# Reading a minibinder interface on a Tn4371-family protein

The target is a protein involved in integration and excision of Tn4371-family integrative conjugative elements, or possibly one domain of that protein. Its binding site combines an exposed strand with neighboring helices. A 74-residue minibinder pairs its own strand with the target's and lays two helices alongside.

Target sequence: MTDIKLPRLPDRTPIKLTITVGADLSQALKEYADLYRIQYGVQETVGDLIPFMLEAYLQSDKGFSRTSRKP

Starting binder: SNHKGLVPITVMMPVEKGKKKYKGKSRAARLYNANMDVLEEAIDDPDAKPKAAKTLEKLAEIVVKDMLAEAKNQ

All structures and effects on binding described here come from computation, not experiment. Each variant is compared with the parent, the best design so far. Target residues are labelled as such, and all others belong to the binder.

## The second helix

Q: In the second helix, A60 only grazes target L25 and L54, while V64 packs against target L25, A28, L29 and M53. What does A60L+V64A do?

A: It is predicted to be advantageous and becomes the parent. L60 reaches target I50 and L54, and A64 keeps target L29. Moving bulk one turn along the helix probably fills this hydrophobic surface better, though neither mutation is tested alone.

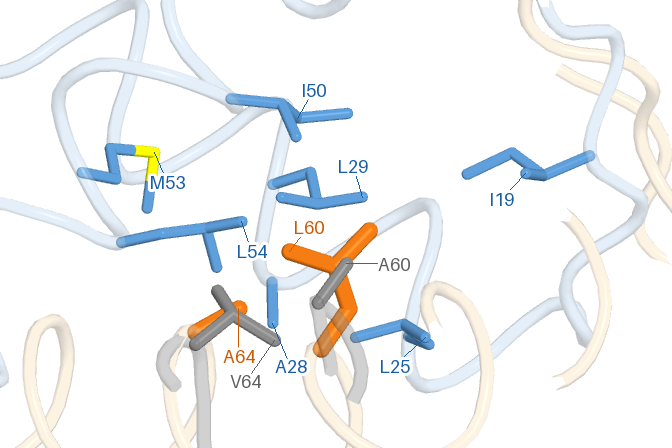
A60L+V64A near target L25, L29, I50 and L54, with old side chains gray, new ones orange and target residues blue. Each close-up shows one of several predicted models, with close polar atoms joined by dashes; the discussion ignores those that don't recur across predictions.

Q: Farther along, D66 hydrogen-bonds to target Y57, and L68 rests on target A28, E31 and Y32. How does D66E+L68K fare?

A: The pair is predicted to be damaging. E66 still touches target Y57 but lacks the hydrogen bond, and K68 finds no lasting partner. Either loss could be responsible.

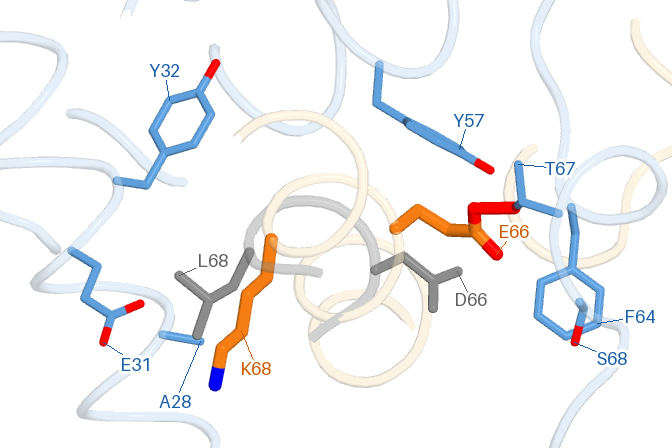
D66E+L68K with target A28, E31, Y32 and Y57.

Q: P14, on the strand, touches target P51, and L60 sits against target I50 and L54. What follows from P14H+L60K?

A: This is predicted to be severely damaging. H14 moves to target R12 and F52, while K60 trades its packing for a hydrogen bond to the backbone of target T20. Placing a charge among hydrophobic side chains is a likely cost.

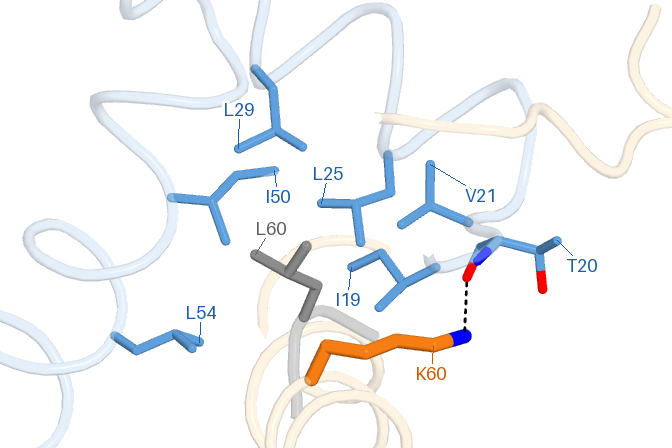
L60K with target T20, I50 and L54.

## The strand pairing

Q: S1 has no regular contact with the target. M13 pairs its backbone with target I15 and packs against target L17 and P51. What about S1M+M13I?

A: It is predicted to be damaging. M1 remains free, and I13 keeps the backbone bond but loses the packing. The shorter, branched isoleucine probably lacks methionine's reach.

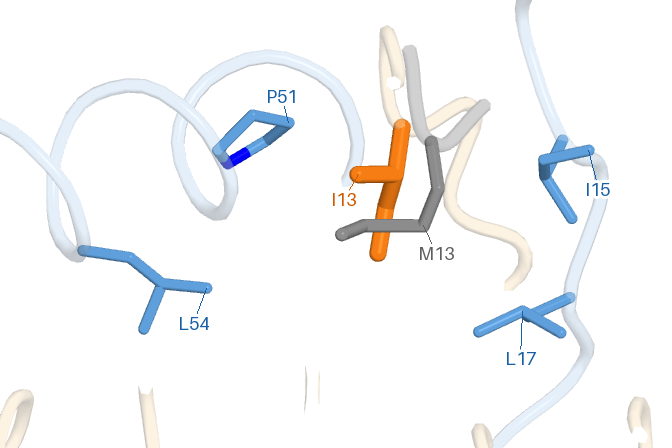
M13I with target I15, L17 and P51.

Q: On the strand, P8 skims target T18, I19 and T20, and T10 leans on target K16. Does P8T+T10D change anything?

A: It is predicted to be tolerated, with no clear gain, so the parent stays. T8 remains peripheral. D10 forms a salt bridge with target K16 and a hydrogen bond to target T18, while E57 loses one to target T20. The new polar contacts may only repay the cost of shedding water.

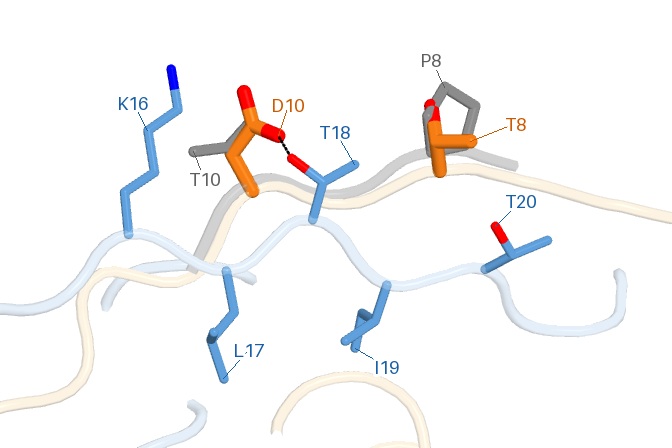
P8T+T10D with target K16, T18 and T20.

Q: P14 contacts target P51, while N35 in the first helix has no consistent partner. What comes of P14L+N35L?

A: This variant is predicted to be advantageous, and both mutations are carried forward. L14 packs against target P14, L35 brushes target L54, and I43 gains target T13. Replacing proline may let the strand pair more regularly, but a contribution from L35 cannot be excluded.

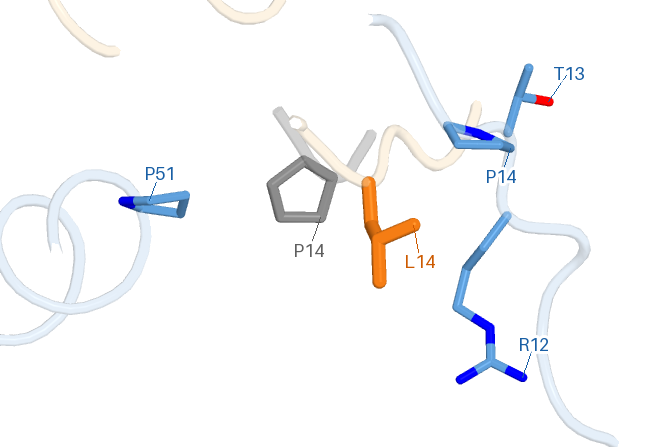
P14L with target R12, T13, P14 and P51.

## The helical face and its flanks

Q: In the second helix, L60 now contacts target I50, and V63 contacts target L54 and Y57. What is the effect of L60M+V63A?

A: The effect is predicted to be damaging. M60 touches target I50 and L54, but both A63 and the binder's Y32 lose target L54. Alanine may leave a gap that methionine does not make up for.

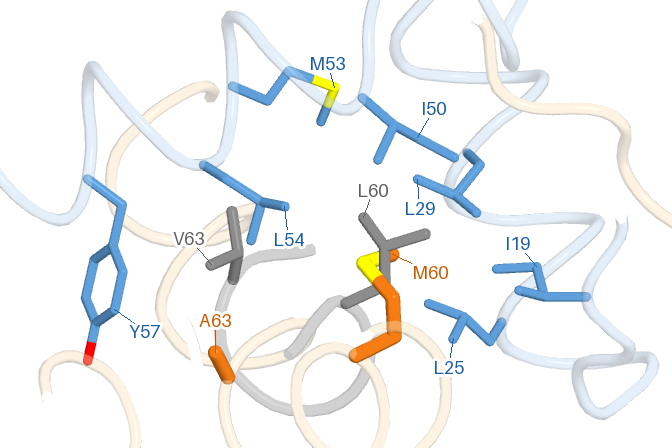
L60M+V63A with target I50, L54 and Y57.

Q: V15 pairs its backbone with target T13 and packs against target I15. K72, late in the second helix, forms a salt bridge with target E31. How does V15T+K72Q compare?

A: It is predicted to be damaging. T15 keeps valine's contacts and adds a hydrogen bond to the backbone of target T13, whereas Q72 hardly reaches target E31. The missing charge pair is a plausible cause.

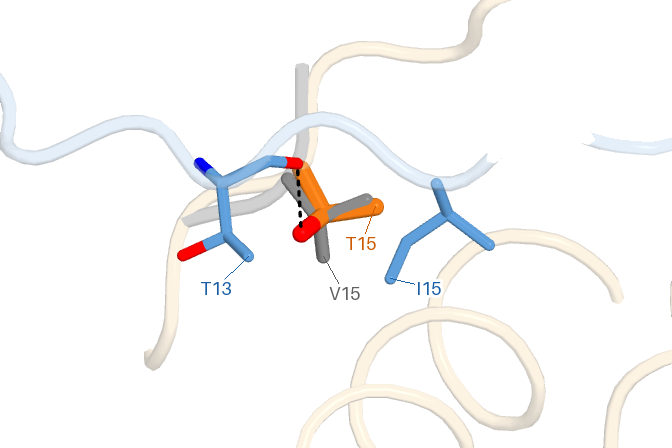
V15T with target T13 and I15.

Q: I43 in the first helix touches target T13, and V63 lies against target L54 and Y57. What happens with I43V+V63R?

A: The result is predicted to be strongly damaging. V43 keeps its contact. R63 hydrogen-bonds to target Y57 but leaves target L54, and L60 loses target I50. A long, charged side chain seems to disrupt this nonpolar cluster.

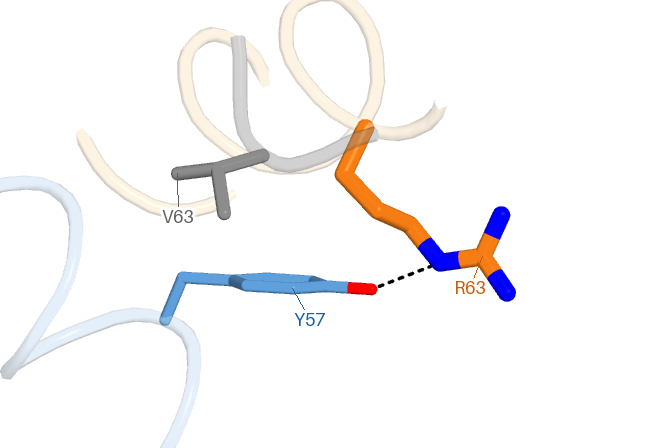
V63R beside target Y57, with the parent overlaid on the new pose.

Q: Loop residue Y22 hydrogen-bonds to target E55 and packs against target L58 and Q59. A71 in the second helix lightly touches target Y32 and L35. Where does Y22K+A71F lead?

A: It is predicted to be damaging. K22 makes a salt bridge with target E55 and touches target F64, while F71 packs against target L35. These gains apparently do not replace the tyrosine ring's packing, although F71 may carry its own cost.

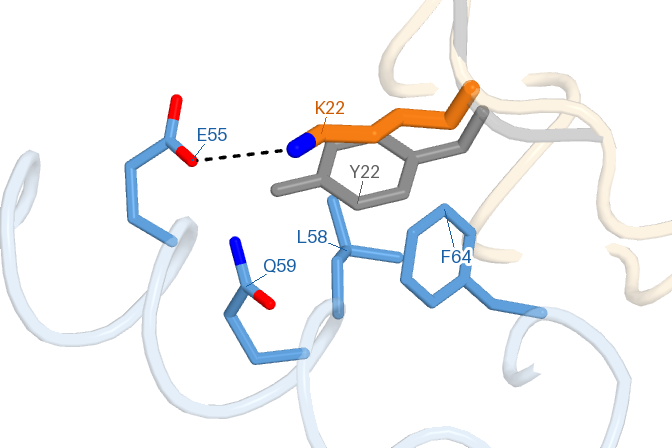
Y22K with target E55, L58, Q59 and F64.

Q: With V63 on target L54 and Y57, and A71 just reaching target Y32 and L35, what does V63N+A71V bring?

A: This combination is predicted to be damaging. N63 hydrogen-bonds to target Y57, and V71 engages target Y32 and M53. Like alanine and arginine, however, asparagine gives up target L54, which suggests that valine's nonpolar contact matters.

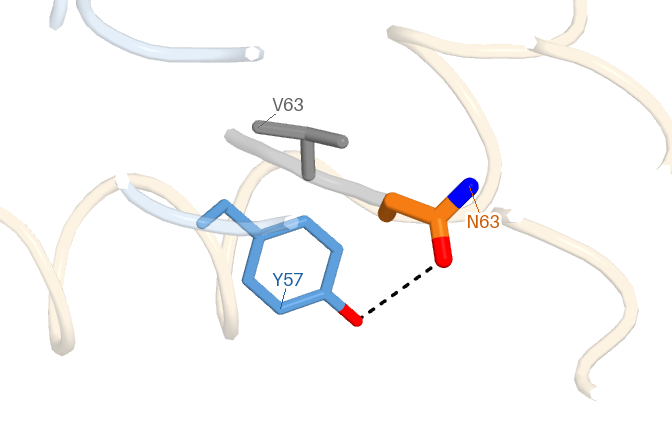
V63N beside target Y57, with the parent superimposed on the new pose.

## Along the target's strand

Q: Loop residue G5 grazes target V21, G22 and A23. I9 pairs its backbone with target I19 and packs against target I19, V21 and V46. What does G5F+I9Q do?

A: It is predicted to be severely damaging, and the binder adopts a different pose. F5 pairs with target L17 and packs among target I19, I50, P51 and L54, while Q9 merely brushes target E55. Losing one hydrophobic anchor and adding another may shift the strand pairing.

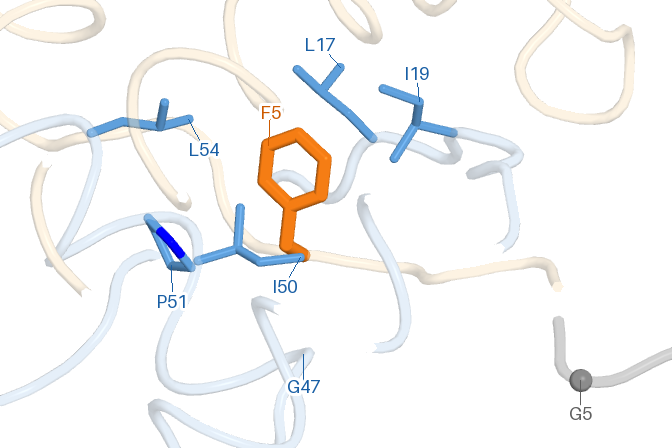
G5F with target L17, I19, I50, P51 and L54, with the parent overlaid on the new pose.

Q: Loop residue L6 makes only glancing contact with target V21 and G22, and A28 in the first helix touches target Y57. How does L6F+A28L fare?

A: The pair is predicted to be damaging. F6 gains target T20 and L28 adds target L58, while L68 loses target Y32. These contacts do not clearly explain the result.

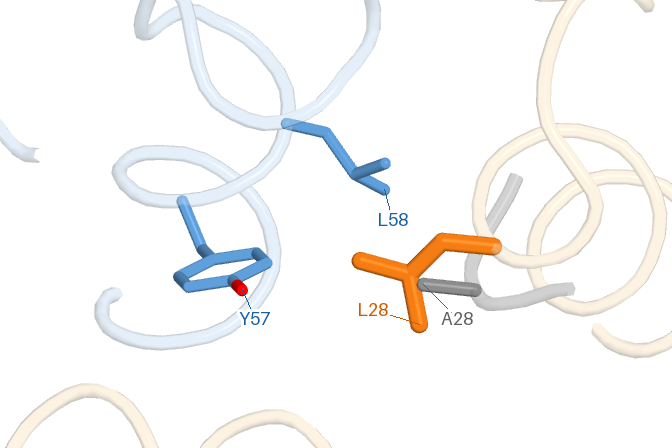
A28L with target Y57 and L58.

Q: In the second helix, K49 lies across target I15 and L17 and hydrogen-bonds to the backbone of target K16. I62 scarcely meets target Y57. What about K49T+I62L?

A: It is predicted to be damaging. T49 hardly reaches the target's strand, and L62 has no stable contact. Threonine is probably too short to supply either lysine's nonpolar stem or its hydrogen-bonding tip.

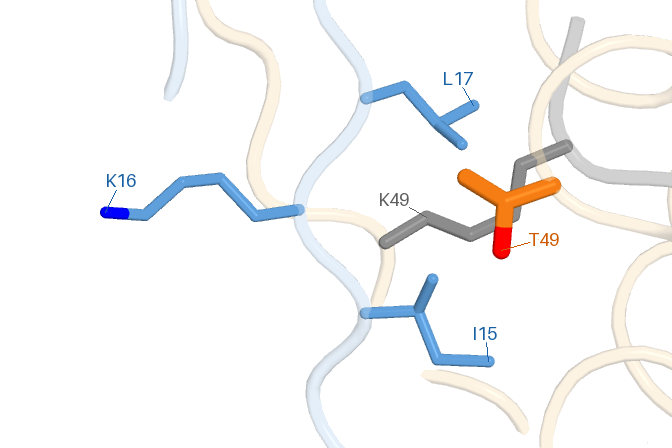
K49T with target I15, K16 and L17.

Q: L6 skims target V21 and G22, while L56 in the second helix packs against target I19 and L54. What follows from L6K+L56M?

A: These mutations are predicted to be tolerated, but they are not kept. K6 touches target T20, and M56 retains leucine's partners while adding target L17. One flexible hydrophobic side chain seems able to stand in for another here.

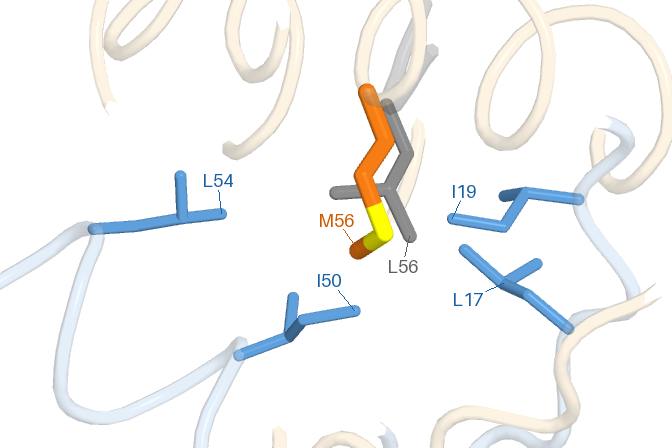
L56M with target L17, I19 and L54.

## The rim of the site

Q: Y22 engages target E55, L58 and Q59, whereas E70 in the second helix has no settled partner. What is expected of Y22L+E70L?

A: It is predicted to be damaging. L22 keeps only target L58, and L70 reaches target Y57. Both replacements of Y22 suggest that tyrosine's combination of ring and hydroxyl suits this spot, though neither is tested alone.

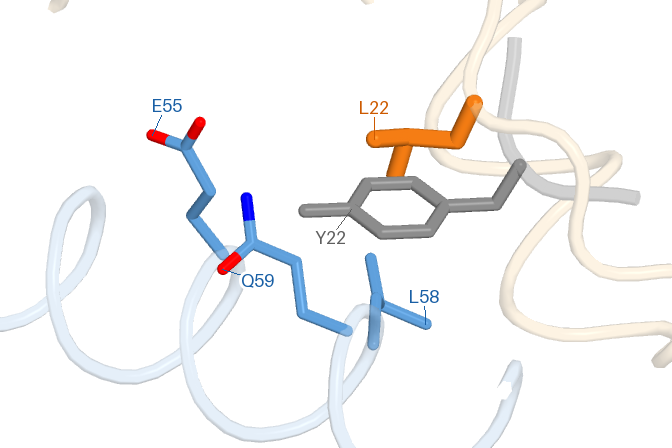
Y22L with target E55, L58 and Q59.

Q: M67 sits among target Y32, M53 and Y57, one helical turn from the unengaged E70. How does M67I+E70W compare?

A: The variant is predicted to be highly damaging. I67 contacts target L29 instead, W70 settles on target Y32 and L35, and L68 loses target Y32. Branching at 67, bulk at 70 or both may upset the fit of this helix end.

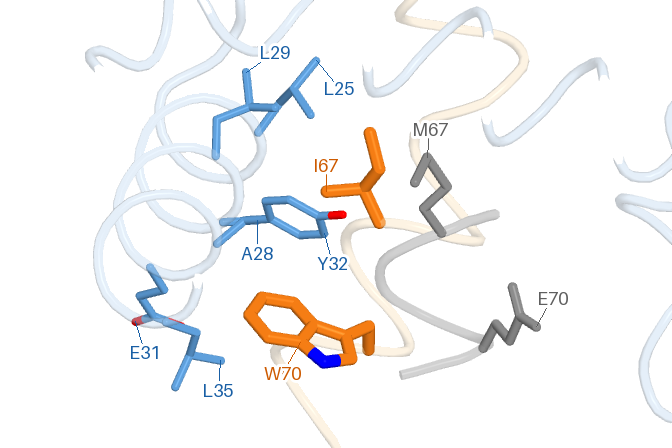
M67I+E70W with target L29, Y32 and L35, with the parent superimposed on the new pose.

Q: L14 touches target P14, and K49 spans target I15, K16 and L17. What happens with L14P+K49I?

A: It is predicted to be severely damaging. P14 returns to target P51, while I49 loses the hydrogen bond and most of the packing. The restored proline and the lost lysine may each loosen the hold on the target's strand.

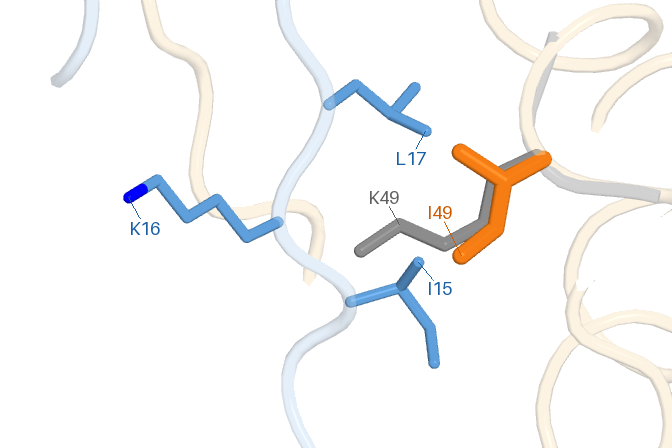
K49I with target I15, K16 and L17.

Q: A28 touches target Y57. E57, in the second helix, packs against target I19 and T20 and hydrogen-bonds to the latter's backbone. What does A28I+E57I do?

A: It is predicted to be tolerated, and the parent stays. I28 adds target L58, while I57 keeps only target I19. Gains and losses may roughly cancel.

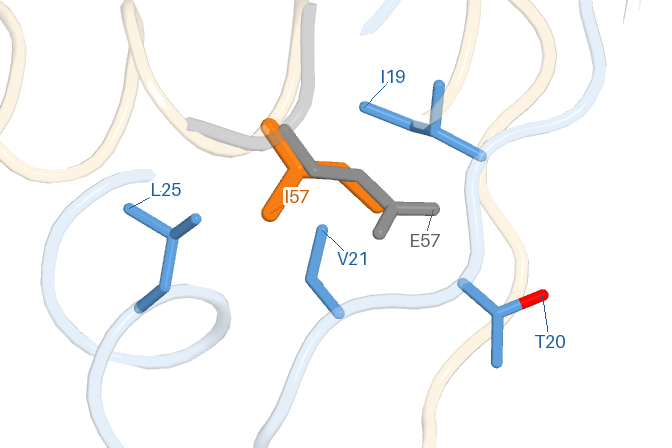
E57I with target I19, T20, V21 and L25.

## The whole interface

The best design carries P14L+N35L+A60L+V64A, a set predicted to be strongly advantageous relative to the start, and its interface is modelled with confidence.

Final binder: SNHKGLVPITVMMLVEKGKKKYKGKSRAARLYNALMDVLEEAIDDPDAKPKAAKTLEKLLEIVAKDMLAEAKNQ

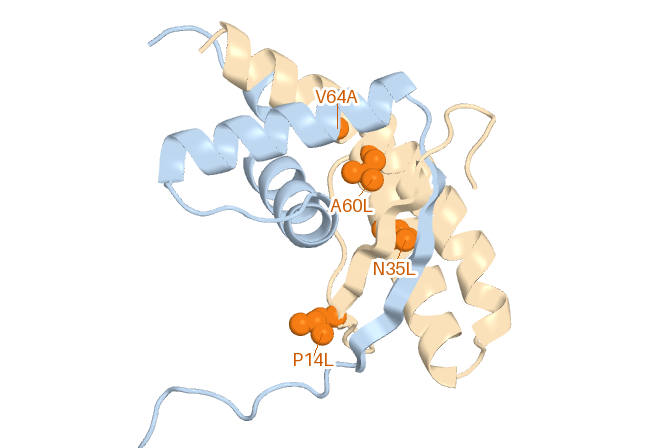
The final complex, with the target pale blue, the binder pale orange and side chains that differ from the start as orange spheres.

The predictions favor a binder strand whose backbone pairs with target T13 through V21, with hydrophobic side chains at I9, V11 and M13. They prefer leucine to proline at 14, at least alongside L35. Against the target's helices they favor a fitted nonpolar face: leucine or methionine at 56, leucine at 60 together with alanine at 64, valine at 63, methionine at 67 and leucine at 68.

Around that core, they favor keeping residues that combine packing with a hydrogen bond, namely Y22, K49 and D66, along with the salt bridge from K72 to target E31. Because the mutations come in pairs, these individual roles remain inferences. The predictions argue against polar or charged side chains at 9, 60, 63 and 68, against shorter ones at 13, 49 and 67, and against trading established packing for a new hydrogen bond or salt bridge.